The target was an RNA-binding protein from Actinomycetes, or possibly one domain of it.

Target sequence: MADPSAGPLDVPIRDTSIRLGQFLKLAGLIDSGADAKSVIADGLVTVNGEVEHRRGRQLHPADVVVLAGRAARVTLFGG

Starting nanobody sequence: DVQLVESGGGLVQPGGSLRLSCAASGFTLSDYAMSWFRQAPGKEREFIGAIGARRGTLYYAVSEKGRFTISRDNSKNTLYLQMNSLRPEDTAVYYCAAQGSTTSNSADVYYRYWGQGTLVTVSS

Folding the sequences together gives this model.
Amino acid sequence: MADPSAGPLDVPIRDTSIRLGQFLKLAGLIDSGADAKSVIADGLVTVNGEVEHRRGRQLHPADVVVLAGRAARVTLFGG
Amino acid sequence: DVQLVESGGGLVQPGGSLRLSCAASGFTLSDYAMSWFRQAPGKEREFIGAIGARRGTLYYAVSEKGRFTISRDNSKNTLYLQMNSLRPEDTAVYYCAAQGSTTSNSADVYYRYWGQGTLVTVSS
Repeated sequence: MADPSAGPLDVPIRDTSIRLGQFLKLAGLIDSGADAKSVIADGLVTVNGEVEHRRGRQLHPADVVVLAGRAARVTLFGG
Repeated sequence: DVQLVESGGGLVQPGGSLRLSCAASGFTLSDYAMSWFRQAPGKEREFIGAIGARRGTLYYAVSEKGRFTISRDNSKNTLYLQMNSLRPEDTAVYYCAAQGSTTSNSADVYYRYWGQGTLVTVSS
């Protein structure tokens, strides 16, 4: 039985990096009604297992972002 | 010694309400993001919602929005889940969890501390 939380959802980016706030929207972890700034600042998001408070944190391929137990990994386009 | 203890579960009729408590000891609850989960028999653990640290930013699973409310009382170091308009499908063991640092992307490892759970049964 497949476990939806067994690994992160791969989310490709076209550039070599992406800001955390942009990535949360791209990955579908924040919908249009959510305030990414408040969610990040209030400690709900981790990057590579450590809480991140700045929405401008630059993310690179292989970085893993978790919001409330839902994980997404930055990948390169085509990767 | 860190501990989370849920209470307030029980048997309730459909349409009823319950307020669950999650008492924290060994740490200051408002220093960490806190979450509620539930697990019905034979089903995967389901995220209900979370409250952020200091400011208490709320983040709910879309499906439970409107019926369940998360709050906390920092003077009692206690997290709450208010559940209204309960339905039989809400029957589950309810858990609170504290977010911690981890190298894993699994929900079970991502939340460093978990309570033992409190059973809610919604049945006519």

Every structure and binding outcome here came from prediction, and none was measured.

The first round made the substitution T57S in the binder's CDR2. T57 lay against target S38, V39, D42 and L44, and hydrogen-bonded to D42 through both backbone and side chain. In predicted binding, T57S made the nanobody far inferior to the starting design, which remained the baseline. The variant could not be placed reliably on the target. Serine keeps the hydroxyl, so the missing methyl group probably mattered, whether for packing or for orienting that hydroxyl.

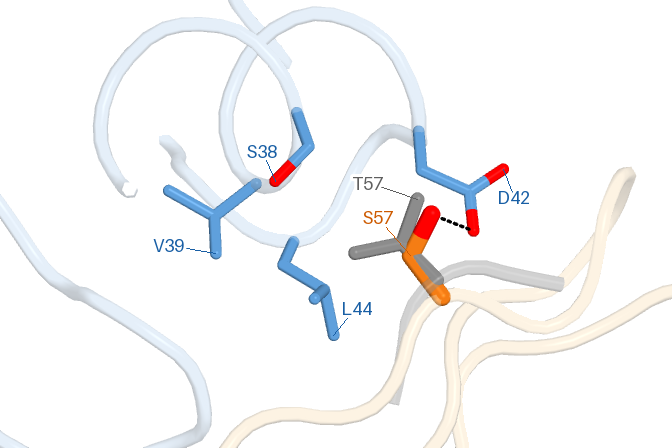
T57S beside target S38, V39, D42 and L44, with the old side chain gray, the new one orange and target residues blue. Dashes in these pictures mark polar contacts in a single prediction; the discussion ignores those that don't recur across predictions.

Round two tried S101N in CDR3, where the serine only grazed target G49. Relative to the baseline, the variant was predicted to bind about the same, and it was not kept. The asparagine reached the backbone of target V51 with a hydrogen bond, which may have done little more than replace one to water.

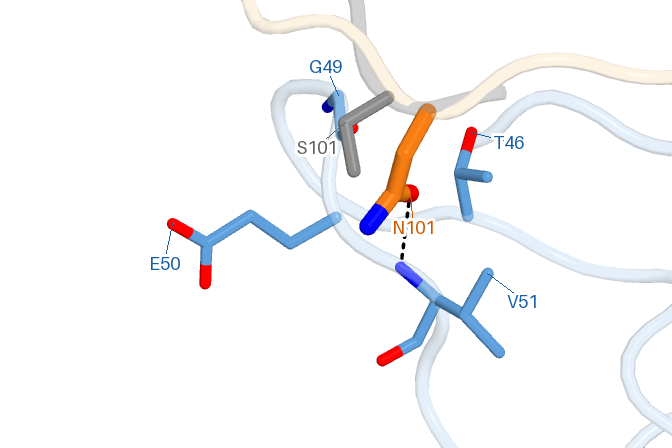
S101N with target T46, G49, E50 and V51.

Next came G56P, at a CDR2 glycine whose backbone hydrogen-bonded to target D42. Checked in silico, it looked like a downgrade, and no dependable binding mode emerged. Proline has no amide hydrogen to donate and restricts the backbone, so it plausibly spoiled both the bond and the turn.

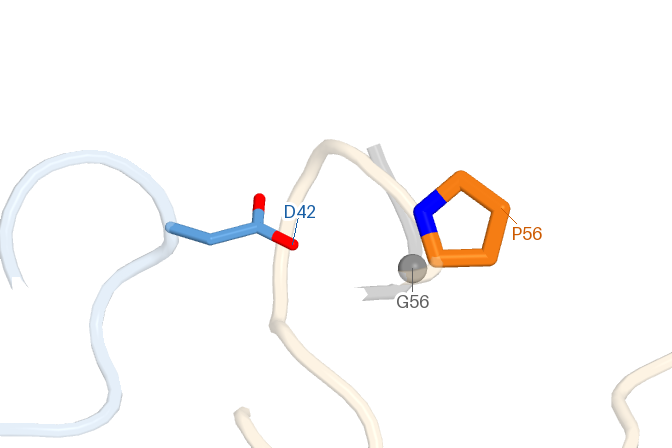
The G56P variant laid onto the earlier design's pose, with target D42.

Round four introduced V109D at a CDR3 position that had no consistent contact with the target. Against the baseline, the variant won on predicted affinity and was carried forward. The aspartate made no lasting contact either, but other residues shifted. Binder Q99 moved its hydrogen bond from the backbone of target G43 to that of L44 and met T46, while binder Y110 reached target A71. Binder T57 lost target L44, and binder Y111 lost target A68. The benefit was presumably indirect, perhaps a resettling of CDR3.

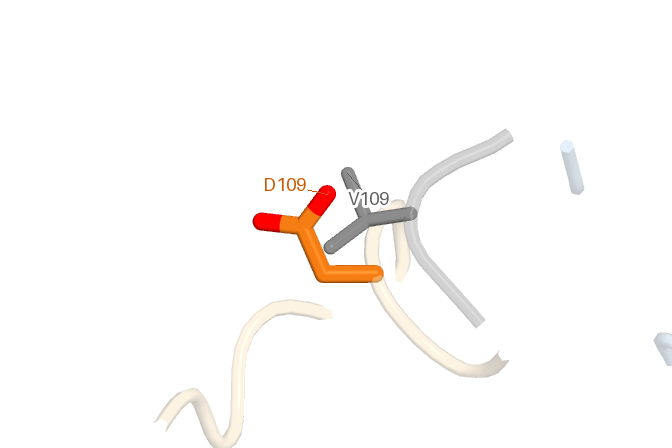
V109D, with no target residue close enough to be drawn.

Q99L then replaced the CDR3 glutamine that bonded to the target's L44 backbone and rested on its T46. For modelled binding, this left the nanobody on par with the baseline, so the glutamine stayed. Leucine packed against target L44 and T46, and binder T57 regained target L44. Nonpolar contact seemed to make up for the lost hydrogen bond.

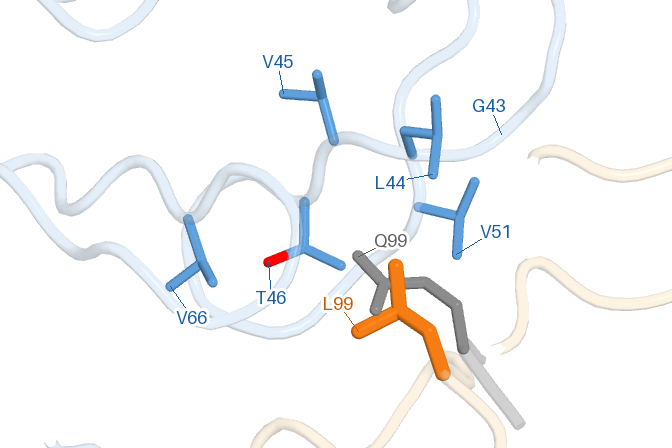
Q99L among target G43, L44, V45, T46, V51 and V66.

In round six, G52Y changed a CDR2 glycine that just brushed target D42 and L44. The variant was expected to bind far worse than the baseline, and its position on the target was uncertain. There was probably no room for an aromatic ring where the loop approached the target so closely.

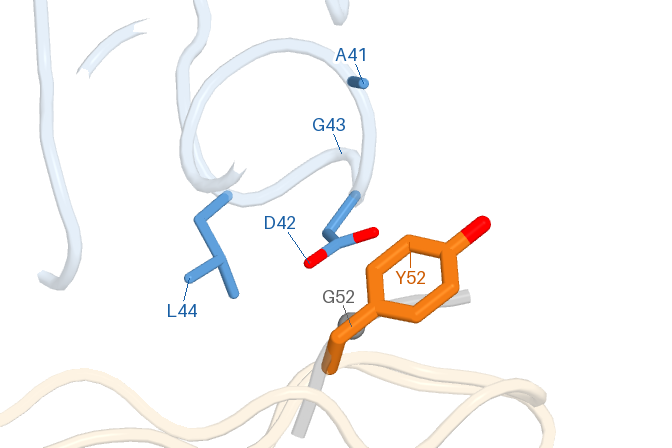
G52Y with target A41, D42, G43 and L44.

Round seven tested T57A, removing the threonine that packed against target S38, V39 and D42 and hydrogen-bonded to the aspartate. The computation showed a large downgrade. Alanine still touched target D42 and kept the backbone bond, but the side-chain bond and the contacts with target S38 and V39 were gone. The backbone interaction was apparently not enough.

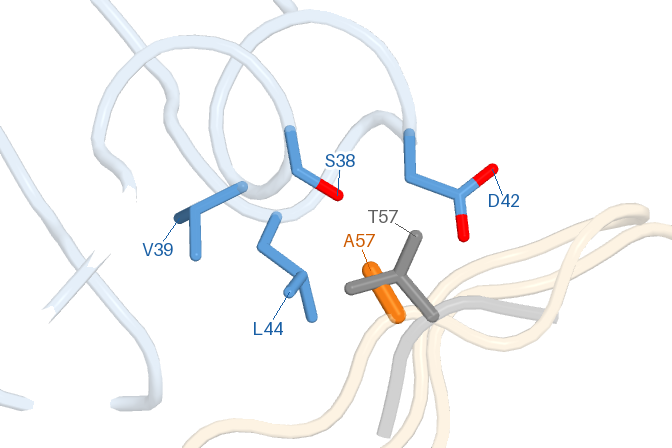
T57A with target S38, V39, D42 and L44.

T57R put a long, positive side chain in place of the same threonine, opposite target S38, V39 and D42. This variant lost heavily to the baseline on computed affinity and gave no trustworthy complex. Arginine can pair with aspartate, but taken with serine and alanine, the result suggested a site fitted to threonine's compact, branched shape.

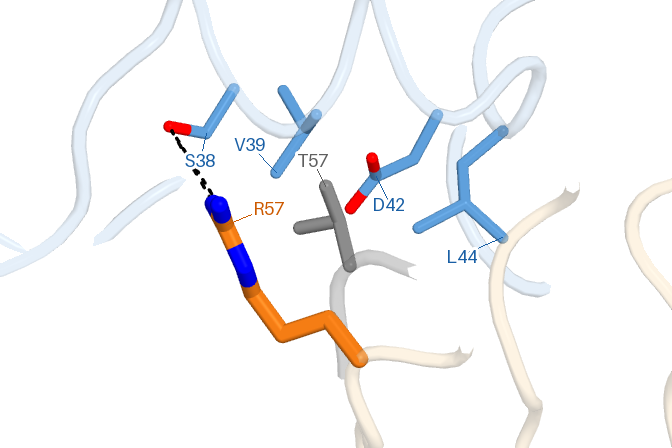
T57R with target S38, V39, D42 and L44.

Round nine combined Q99L and D108F in CDR3. Q99 engaged target L44 and T46, whereas D108 only skimmed target M1 and P4. In predicted binding, the pair made the nanobody superior, and both entered the baseline. L99 lay against target L44 and T46, and F108 against target P4, a common pairing of aromatic ring and proline. Since Q99L alone had tied, the gain probably depended on D108F, by itself or together with the leucine.

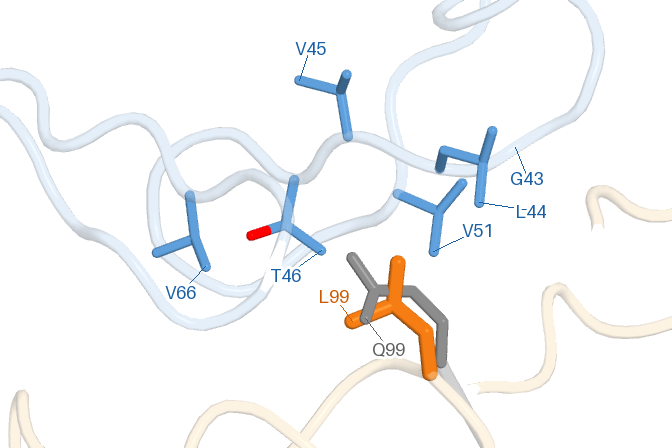
Q99L with target G43, L44, V45, T46, V51 and V66.

T103L altered a CDR3 threonine with no persistent partner on the target. Relative to the baseline, it was predicted to bind worse. Leucine found no partner either, and binder F108 came away from target P4. A change in the loop's shape was possible, but the contacts did not settle the cause.

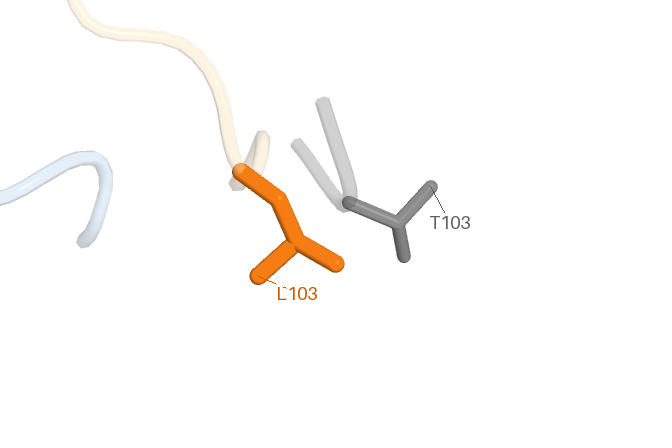
T103L, with no target residue near enough to show.

Round eleven made R55H in CDR2, where the arginine leaned on target D42 and bonded to it through the backbone. In silico it looked like a wash, and R55 stayed. Histidine preserved both interactions, suggesting that arginine's charge was dispensable. Binder F108 again lost target P4, this time at no evident cost, so that contact alone was unlikely to explain the preceding outcomes.

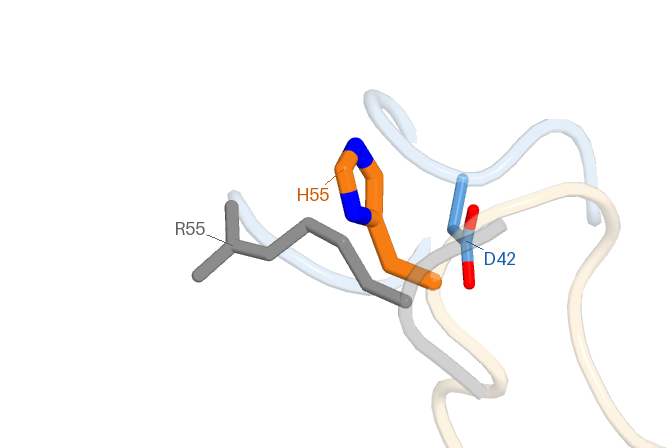
R55H beside target D42.

S35N followed, at a CDR1 serine that made no regular contact with the target. The variant beat the baseline on modelled affinity and replaced it. N35 itself only grazed target A68 and G69, but the binder's framework residue F37 now met target A68. Binder Y59 also gained packing against target I30 and a hydrogen bond to the target's D31 backbone. The larger side chain may have adjusted how this whole face of the nanobody sat.

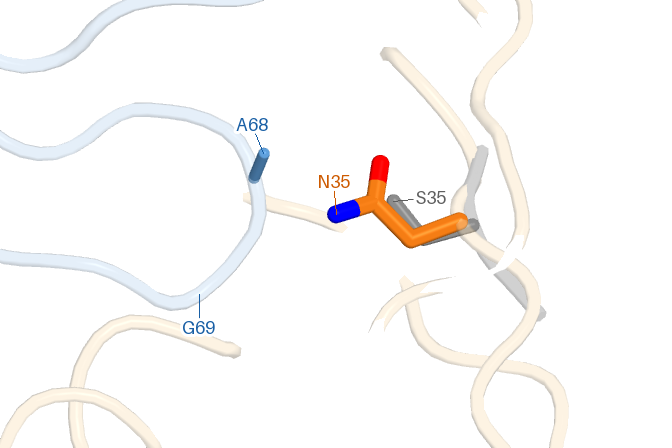
S35N with target A68 and G69.

Round thirteen tried Y110L, at the CDR3 tyrosine resting on target V66. In computed binding, this made the nanobody inferior to the baseline. Leucine still touched target V66 and added G49, so the loss was not obvious from the contacts. A broad, flat ring may simply have covered this strand better.

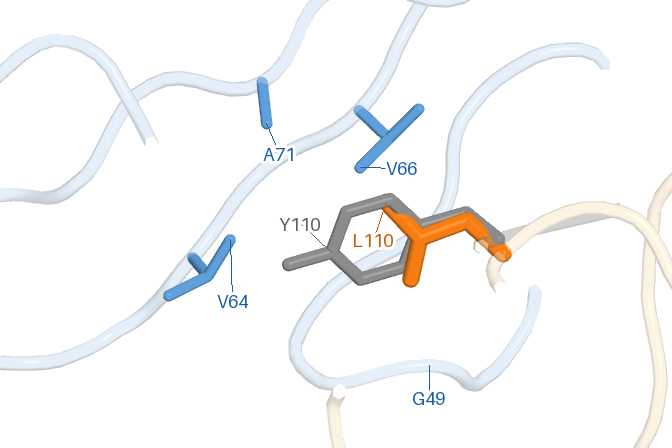
Y110L with target G49, V64, V66 and A71.

A107F enlarged a CDR3 alanine that sat against target R70. The variant was expected to bind much like the baseline and was not adopted. Phenylalanine gave up target R70 and made only glancing contact with target P8, so its extra surface probably found nothing substantial to cover.

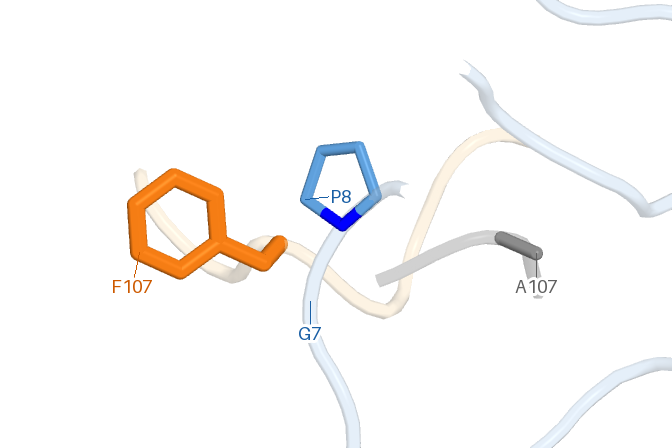
A107F with target G7 and P8, the old binder laid onto the new pose.

Round fifteen paired A53P in CDR2 with Y111F in CDR3. A53 shared a backbone-to-backbone hydrogen bond with target D42, and Y111 both touched target G69 and bonded to its backbone. In the models, the pair was a downgrade. P53 packed against target D42 and G43, and F111 stayed on target G69, but neither kept its hydrogen bond. Binder R55 and G56 also lost their backbone bonds to target D42. Each substitution removed a donor, so either or both could have been responsible.

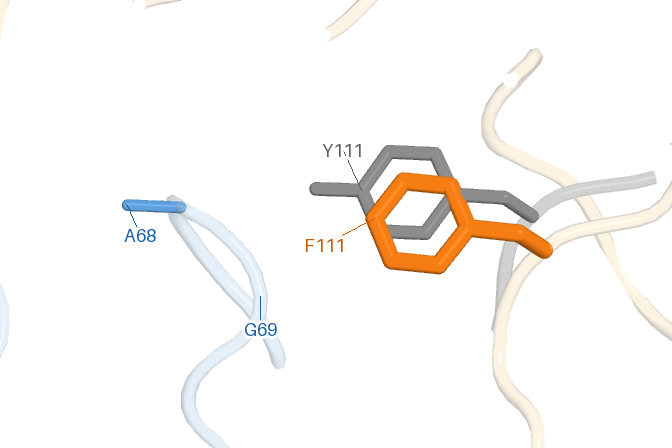
Y111F with target A68 and G69.

R54Y and Y59G were then made together in CDR2. The R54 backbone bonded to target D42, while Y59 lay across target I30, A34 and L67 and bonded to the D31 backbone. Against the baseline, the variant lost by a wide margin on predicted affinity. Y54 kept its backbone bond, but G59 held no stable contact. Binder F37 and V62 parted from target A68 and D31, respectively, although binder T57 picked up target L44. Losing the Y59 ring seemed the likelier cause, though neither substitution was tested alone.

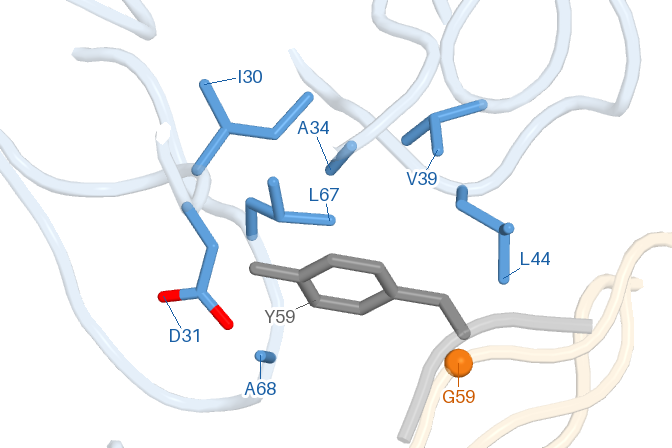
Y59G with target I30, D31, A34, V39, L44, L67 and A68.

Round seventeen introduced R55P, at the arginine that touched target D42 and offered it a backbone hydrogen bond. The modelled binding was far inferior to the baseline's. Proline remained against target D42, but the backbone bonds from binder positions 55 and 56 disappeared. Since histidine had been tolerated, this position probably needed its backbone amide more than a particular side chain.

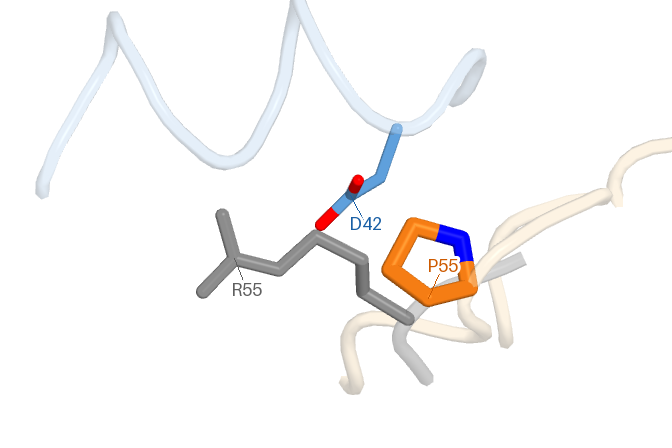
R55P beside target D42.

L99P changed the CDR3 leucine lying along target L44, V45 and T46. Relative to the baseline, it was predicted to bind about equally, and leucine was retained. Proline touched target V51 instead, while binder A50 and Y59 closed onto target L44, which may have compensated for the leucine's packing.

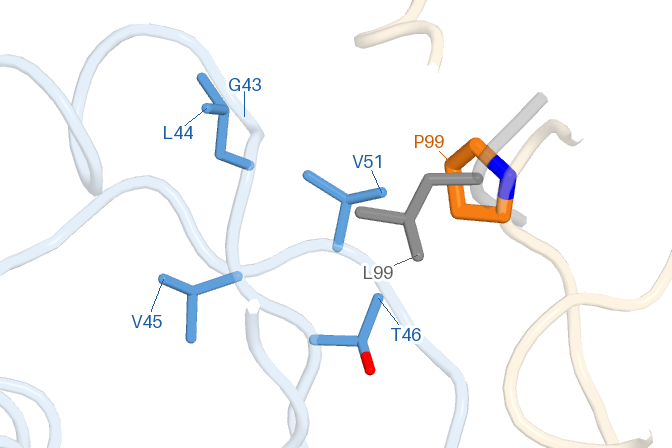
L99P with target G43, L44, V45, T46 and V51.

Round nineteen combined T57A with S101R. T57 still packed against target S38, V39 and D42 and bonded to D42, and S101 now bonded to the backbone of target G49. Checked computationally, the pair looked like a severe downgrade. R101 formed a backbone-to-backbone bond with target G49 and a salt bridge with target E50, while A57 kept only its packing and backbone bond to target D42. Given the earlier result for T57A alone, the salt bridge probably could not offset the missing threonine.

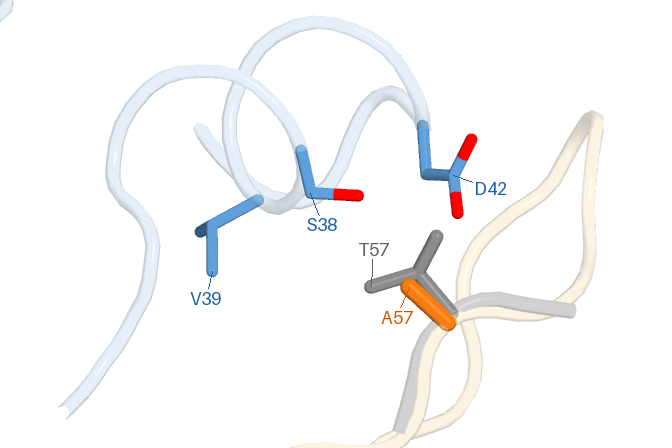
T57A with target S38, V39 and D42.

The best design overall was the one from round twelve, carrying S35N, Q99L, D108F and V109D. It was predicted to bind far better than the starting nanobody, with moderate confidence in the modelled interface.

Best sequence: DVQLVESGGGLVQPGGSLRLSCAASGFTLSDYAMNWFRQAPGKEREFIGAIGARRGTLYYAVSEKGRFTISRDNSKNTLYLQMNSLRPEDTAVYYCAALGSTTSNSAFDYYRYWGQGTLVTVSS

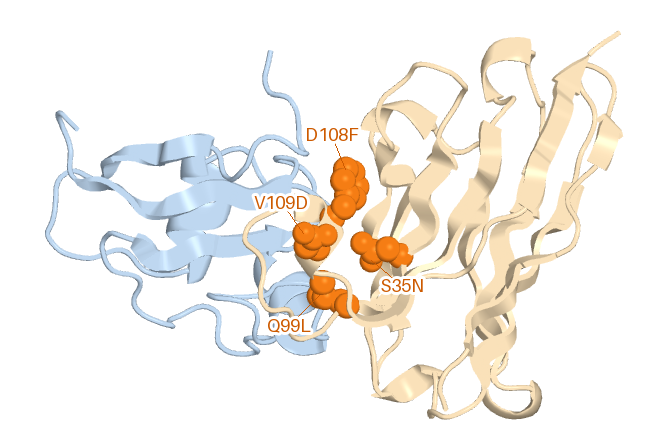
The whole final complex, with the target pale blue, the binder pale orange and side chains that differ from the start as orange spheres.

Above all, the predictions favored a CDR2 that surrounded target D42 with backbone hydrogen bonds from binder positions 53 to 57. They preferred glycine to tyrosine at 52, accepted arginine or histidine at 55, and strongly favored threonine at 57, which both bonded to target D42 and packed against target S38 and V39. Tyrosine at binder position 59 appeared to extend that hold over target I30, A34 and L67.

Beyond CDR2, the models favored an aromatic Y110 over target V66, with binder F37, F47 and Y111 covering target A68 and G69. Binder N35 and D109 seemed to help indirectly, and F108 helped in the company of L99, although position 99 itself tolerated glutamine and proline. Extra polar contacts from binder position 101 brought no evident gain. The changes to avoid, on these predictions, were proline in the loop around target D42, bulk at binder position 52, leucine at 103 or 110, replacement of T57 and, probably, removal of the Y59 ring.